Researcher: A helical leucine, flanked by charged residues, lies at the centre of this site on the BolA-like protein from Panagrolaimidae.

The target is: MTTQQTIKEKLELNLDTDIVQVHDLSDGCGDKYDIVVAAARFKDMNTLARHRLIHSILKQELKFAHAVTLHTFSIEEYEKAVEFQIPKKKVLESLEDPKSA

The starting nanobody is: QVQLVESGGGLVQAGGSLRLSCAASGFTSGTYIMAWFRRAPGKEREFVAAISGRRGSAYYADSVKGRFTISRDHAKNTVSLQMNSLRPEDTAVYYCAALEAGSVDTEGEEGYAYWGQGTRVTVSA

A model of the two together, with the target as the first chain:
Amino acid sequence: MTTQQTIKEKLELNLDTDIVQVHDLSDGCGDKYDIVVAAARFKDMNTLARHRLIHSILKQELKFAHAVTLHTFSIEEYEKAVEFQIPKKKVLESLEDPKSA
Amino acid sequence: QVQLVESGGGLVQAGGSLRLSCAASGFTSGTYIMAWFRRAPGKEREFVAAISGRRGSAYYADSVKGRFTISRDHAKNTVSLQMNSLRPEDTAVYYCAALEAGSVDTEGEEGYAYWGQGTRVTVSA
Repeated sequence: MTTQQTIKEKLELNLDTDIVQVHDLSDGCGDKYDIVVAAARFKDMNTLARHRLIHSILKQELKFAHAVTLHTFSIEEYEKAVEFQIPKKKVLESLEDPKSA
Repeated sequence: QVQLVESGGGLVQAGGSLRLSCAASGFTSGTYIMAWFRRAPGKEREFVAAISGRRGSAYYADSVKGRFTISRDHAKNTVSLQMNSLRPEDTAVYYCAALEAGSVDTEGEEGYAYWGQGTRVTVSA
């Protein structure tokens, strides 16, 4: 089981959600992660509180990570993001002509 | 008054299956993360599996992943552990537990507020 999969499963367990995406940007070395998570528990929580909660859940898994990017959503925020098809930062930049990324 | 009662333990041959059940009373278990731990002879109690409240998202120790399934029945206020492809090293007393509200320590026994008495599982070769 990879650390990436462990992160996903712990977030699903602790936040009672299946809306979790985890990308290991360091080729499995565990240095850099990009995490997207949406959960009902995030309603009425500010971003700092959400990030503190995630870091407490993942204390062991992120112990040696140098960079962690967290994209957190309440369910309502996530539904709006999906409705407008708000792209993840890399998807739009990787599209072919007329722009190159 | 909070009570967790495990059942379903017994003797089974390697390769066999058992289903453990945990009945909760004195509280509604469906809003708690519920877990199974086990204690093998001469060892400390270790995490086996946990299940989230409403969605039923499950998390497993590596040693049981693919062989064990945790599930819950909200109507009966019970949590179950289906154990397949049992091995002699699965021999242990199995405990049901409920995570303390606000805890995120889902794999450590110290995160759990309520415990059952345990049910013995013996897997013979």

How do they meet?

Modeller: Every structure and change in binding here is predicted, not measured. With each chain numbered sequentially, that leucine is the target's L13, cradled by the binder's I33, A50, S52, Y59 and T106. Nearby, CDR2 runs along the target's D16, T17 and D18 loop. Each design mutates the template, meaning the best design so far.

Researcher: What do V104G and E107D do in CDR3?

Modeller: Predicted binding is much weaker. V104 rests on the target's S56 and I57, and E107 forms a salt bridge with its K10. The variant cannot be placed reliably, perhaps because both side chains lose reach.

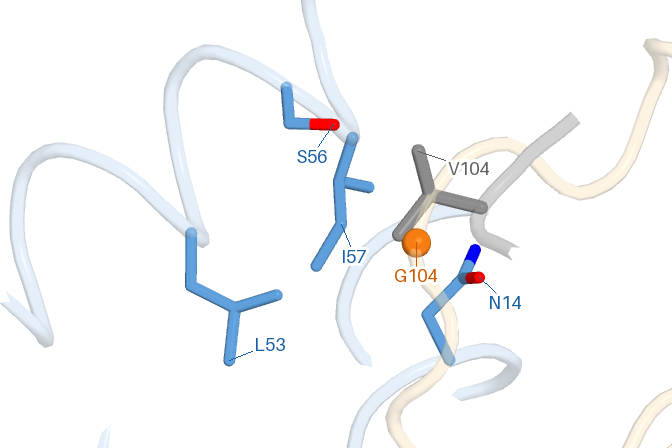
V104G beside target L53, S56 and I57, with the old side chain gray, the new residue orange and the target blue. Dashes in these pictures mark polar contacts in a single prediction; the description keeps to bonds found in a majority of the models.

Researcher: And S52K in CDR2?

Modeller: It scores far below the template. The small serine touches target L13 and hydrogen-bonds to D16. Lysine probably cannot fit there, and no dependable complex emerges.

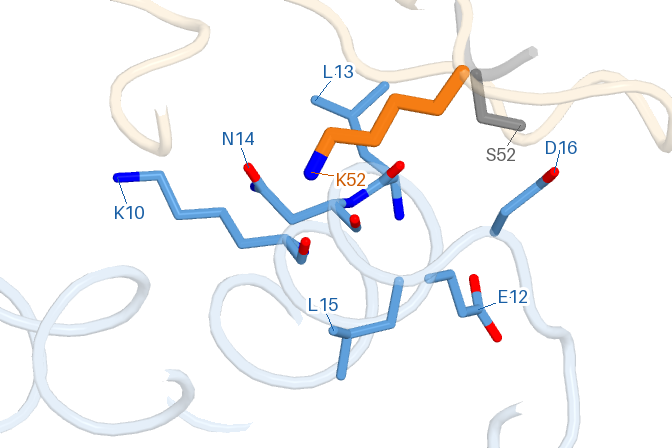
S52K overlaid on the template's pose, near target L13 and D16.

Researcher: What about Y59W, also in CDR2?

Modeller: It underperforms badly in silico. Tyrosine lies across the target's helix at T6, E9, K10 and L13. With tryptophan the binding position is uncertain, suggesting that the larger ring fits this surface poorly.

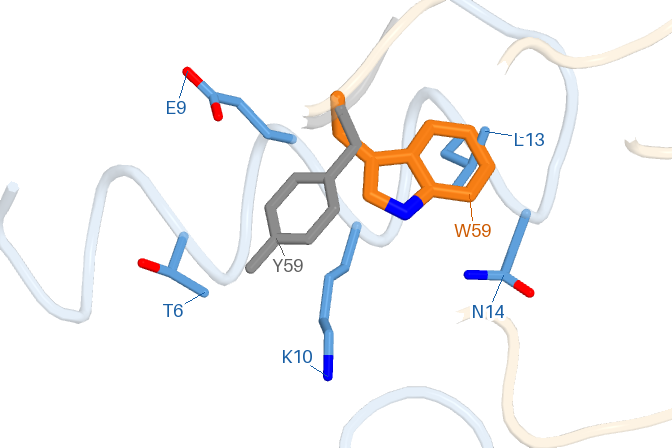
Y59W overlaid on the template's pose, near target T6, E9, K10 and L13.

Researcher: Suppose R54T in CDR2 comes with E107R in CDR3?

Modeller: The predicted effect is strongly negative, with no reliable arrangement. R54 has a backbone hydrogen bond to target D16, while E107 pairs with target K10. Arginine at 107 could repel that lysine, though neither mutation is isolated.

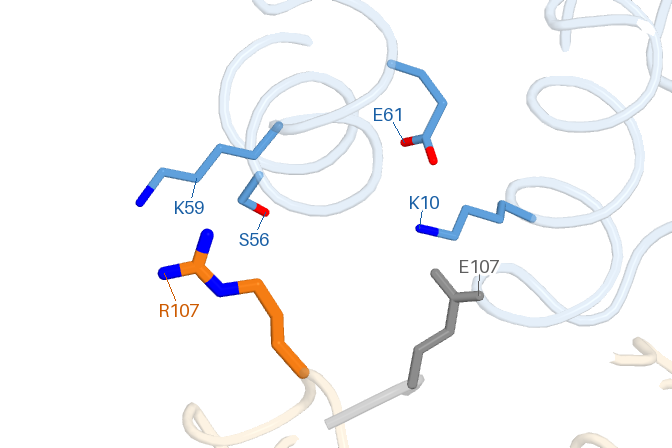
E107R overlaid on the template's pose, near target K10 and E61.

Researcher: How does S52R fare?

Modeller: This design is expected to be a much weaker binder. Like lysine, arginine leaves the docking unresolved, plausibly by crowding the space serine occupies against target L13 and D16.

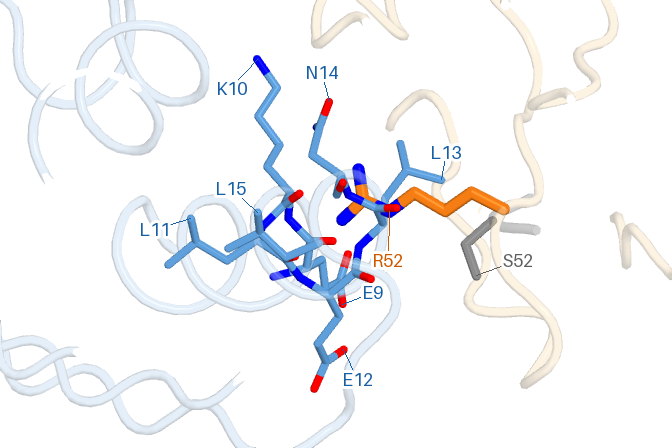
S52R overlaid on the template's pose, near target E12, L13 and N14.

Researcher: And R54G alone?

Modeller: It outperforms the template in silico and replaces it. The backbone hydrogen bond to target D16 survives without the arginine side chain, although binder Y59 loses touch with target T6. Glycine may let the loop turn more comfortably.

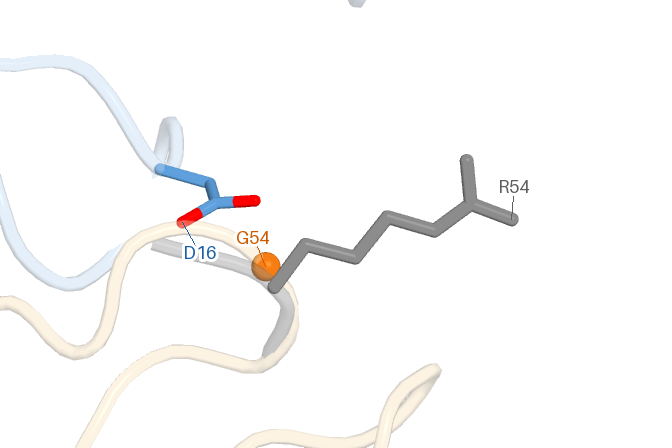
R54G beside target D16.

Researcher: What follows from G53P with R55K, both in CDR2?

Modeller: Predicted binding is stronger, and both carry forward. Proline sits against target D16, which glycine only grazes. Lysine keeps arginine's backbone bond to D16 and its contact with T17, but here lacks the D18 salt bridge. Added packing or a stiffer loop may compensate, though this design cannot apportion credit.

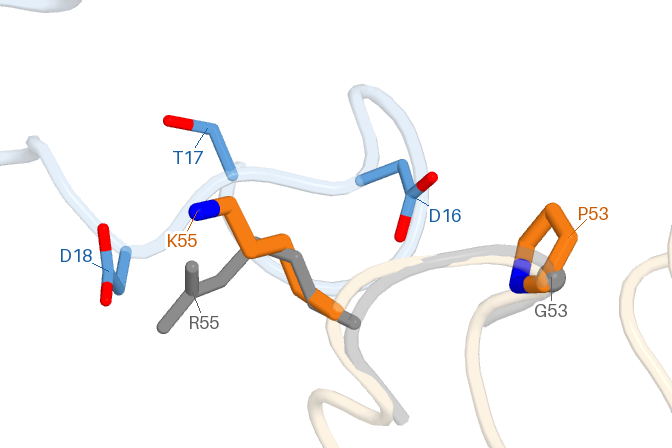
G53P and R55K beside target D16, T17 and D18.

Researcher: What does P53L do?

Modeller: It scores far below the template. Leucine finds no lasting contact, binder S52 stops packing against target L13 and D16, and G54 loses its backbone bond. Binder T106 gains a hydrogen bond to target N14, apparently too little to offset the disturbed loop.

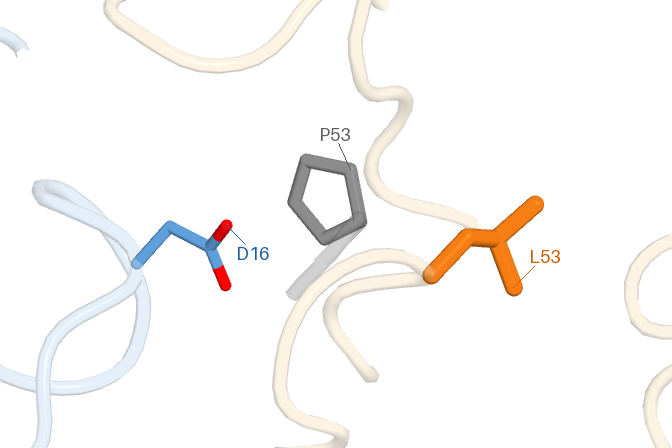
P53L beside target D16.

Researcher: And G56T, further along CDR2?

Modeller: Predicted binding is much weaker. Glycine only brushes target D16 and threonine makes no consistent contact, so the contacts do not explain it. The turn may need a backbone shape that glycine adopts easily.

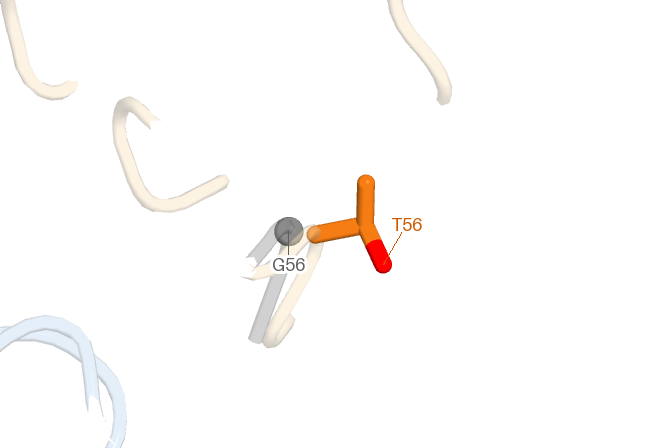
G56T, with no target residue near enough to draw.

Researcher: How about I33M in CDR1 with K55L in CDR2?

Modeller: The pair underperforms heavily in silico, with no trustworthy placement. I33 meets target L13, and K55 lies along target D16 and T17. Methionine may fit L13 less neatly, or leucine may suit the acidic loop poorly.

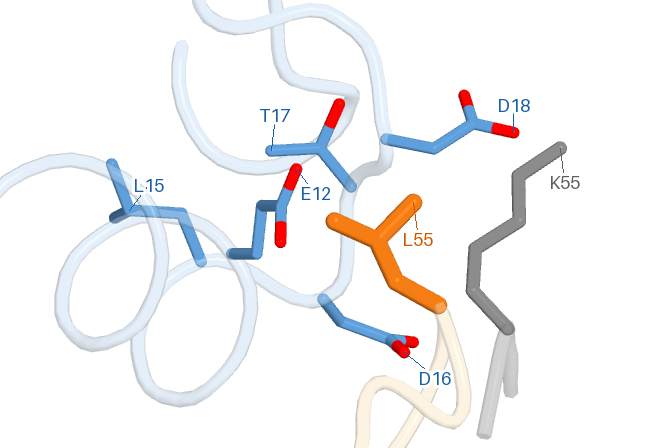
K55L overlaid on the template's pose, near target D16, T17 and D18.

Researcher: And A50V with G54R, in CDR2?

Modeller: The predicted effect is strongly negative, and the complex is ill defined. Valine could crowd target L13 where alanine fits, while arginine undoes the earlier glycine mutation at the backbone bond to target D16. Their shares cannot be separated.

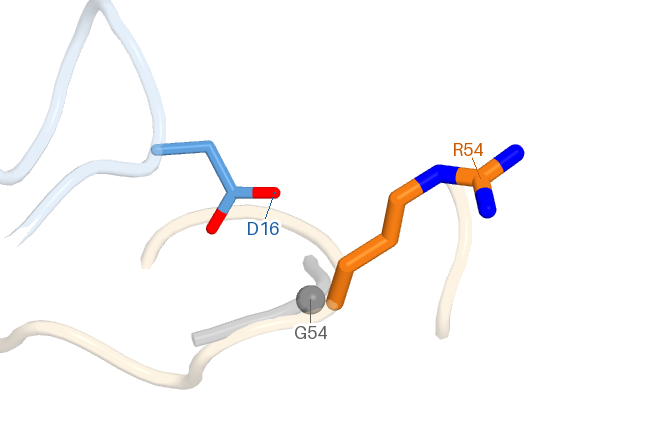
G54R overlaid on the template's pose, near target D16.

Researcher: What happens with P53V?

Modeller: It scores below the template, less severely than leucine does. Valine fails to hold proline's contact with target D16, although binder T31 now touches that residue. Hydrophobicity alone seems insufficient here.

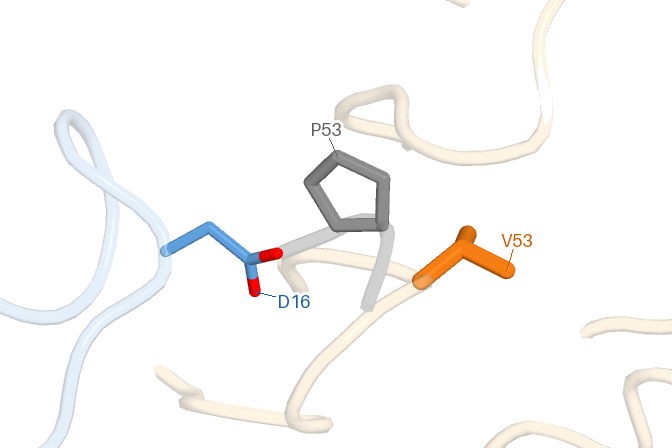
P53V beside target D16.

Researcher: And the reversal, P53G?

Modeller: Predicted binding is weaker. Glycine hardly reaches target D16. Because K55 stays, this comparison isolates proline's contribution, which probably comes from its packing, its rigidity or both.

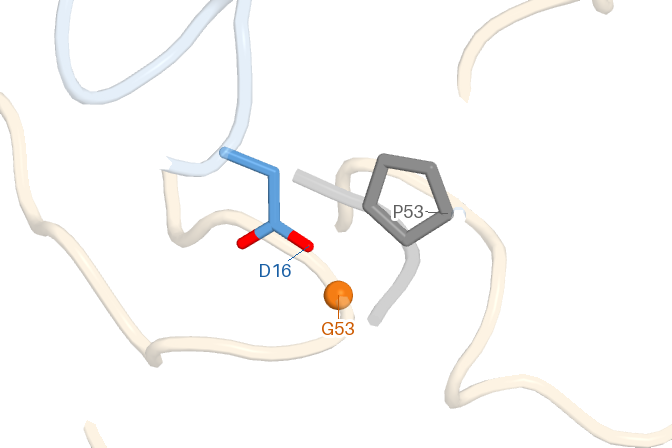
P53G beside target D16.

Researcher: What about S57K in CDR2?

Modeller: The predicted effect is positive, and this becomes the template. Serine touches target E12 and hydrogen-bonds to the T17 backbone. Lysine lies against both and forms salt bridges with E12 and D18, while binder K55 loses its T17 contact. A long, positive side chain seems well matched to this acidic patch.

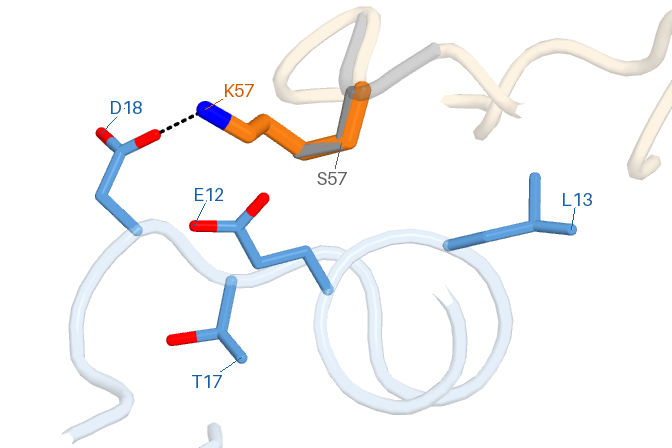
S57K among target E12, L13, T17 and D18.

Researcher: How does T106I in CDR3 compare?

Modeller: It is expected to be a weaker binder. Isoleucine keeps threonine's contact with target L13 and adds N14, and binder K55 regains target T17. Those gains do not explain the result, though a hydroxyl may be preferable beside polar N14.

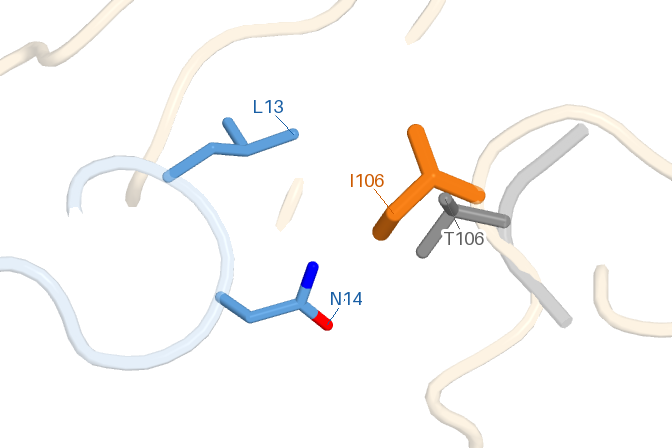
T106I beside target L13 and N14.

Researcher: And S52D?

Modeller: It scores far below the template, without a settled binding position. Aspartate would put negative charge beside target D16, serine's hydrogen-bond partner. Since positive replacements also fare badly, serine's small size and hydroxyl probably matter more than charge.

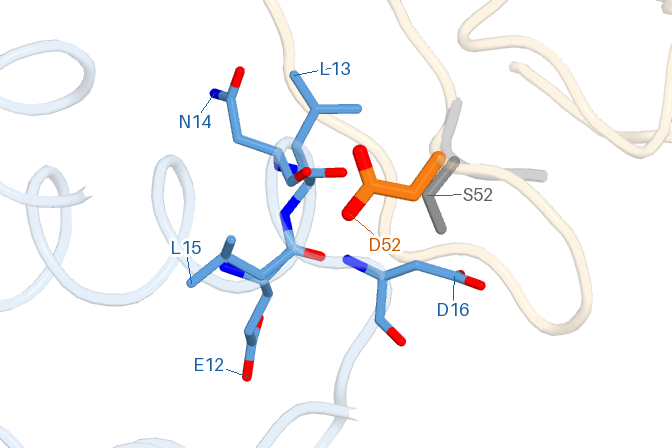
S52D overlaid on the template's pose, near target L13 and D16.

Researcher: What does K57H give?

Modeller: Predicted binding is about unchanged, so the template keeps lysine. Histidine still touches target E12 and T17, trading the salt bridges for hydrogen bonds to D18 and the T17 backbone. Binder K55 also gains contact with D18. The two polar arrangements appear comparable.

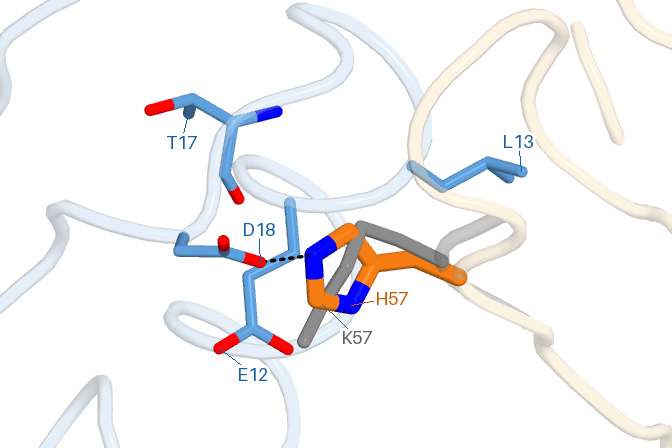
K57H among target E12, L13, T17 and D18.

Researcher: Which design is best overall?

Modeller: The one carrying G53P, R54G, R55K and S57K, all in CDR2. It scores far above the start, with a confidently predicted interface. In this final model, K55 does form a salt bridge with target D18, and Y59 touches target T6.

Its sequence is: QVQLVESGGGLVQAGGSLRLSCAASGFTSGTYIMAWFRRAPGKEREFVAAISPGKGKAYYADSVKGRFTISRDHAKNTVSLQMNSLRPEDTAVYYCAALEAGSVDTEGEEGYAYWGQGTRVTVSA

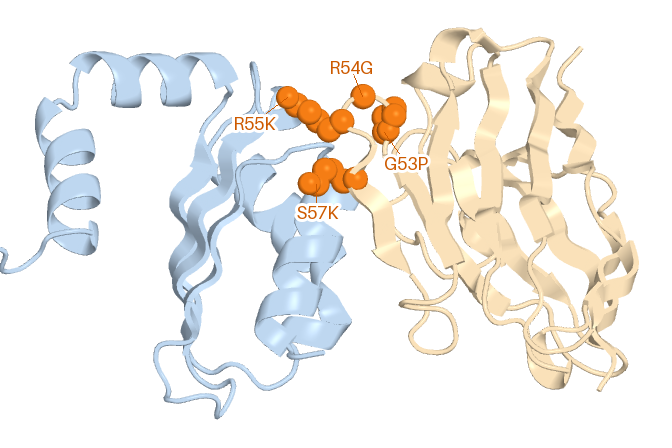
The final complex, with the target pale blue, the binder pale orange and side chains that differ from the start as orange spheres.

Researcher: So what does this target want from a binder?

Modeller: The predictions favor a close fit around target L13, with serine at binder position 52, tyrosine at 59 and threonine at 106. Against the target's D16 loop they favor proline at 53 and glycines at 54 and 56. Position 57 does best with lysine or histidine, polar side chains that span target E12 and D18.

The best design also has I33 and A50 against target L13, K55 on the acidic loop, V104 against target S56 and I57, and E107 paired with target K10. These change only in paired mutations, so their individual needs are less certain. Framework K65 pairs with target E9 but is never varied.

The predictions argue against large or charged residues at 52, leucine or valine at 53, threonine at 56, tryptophan at 59 and isoleucine at 106.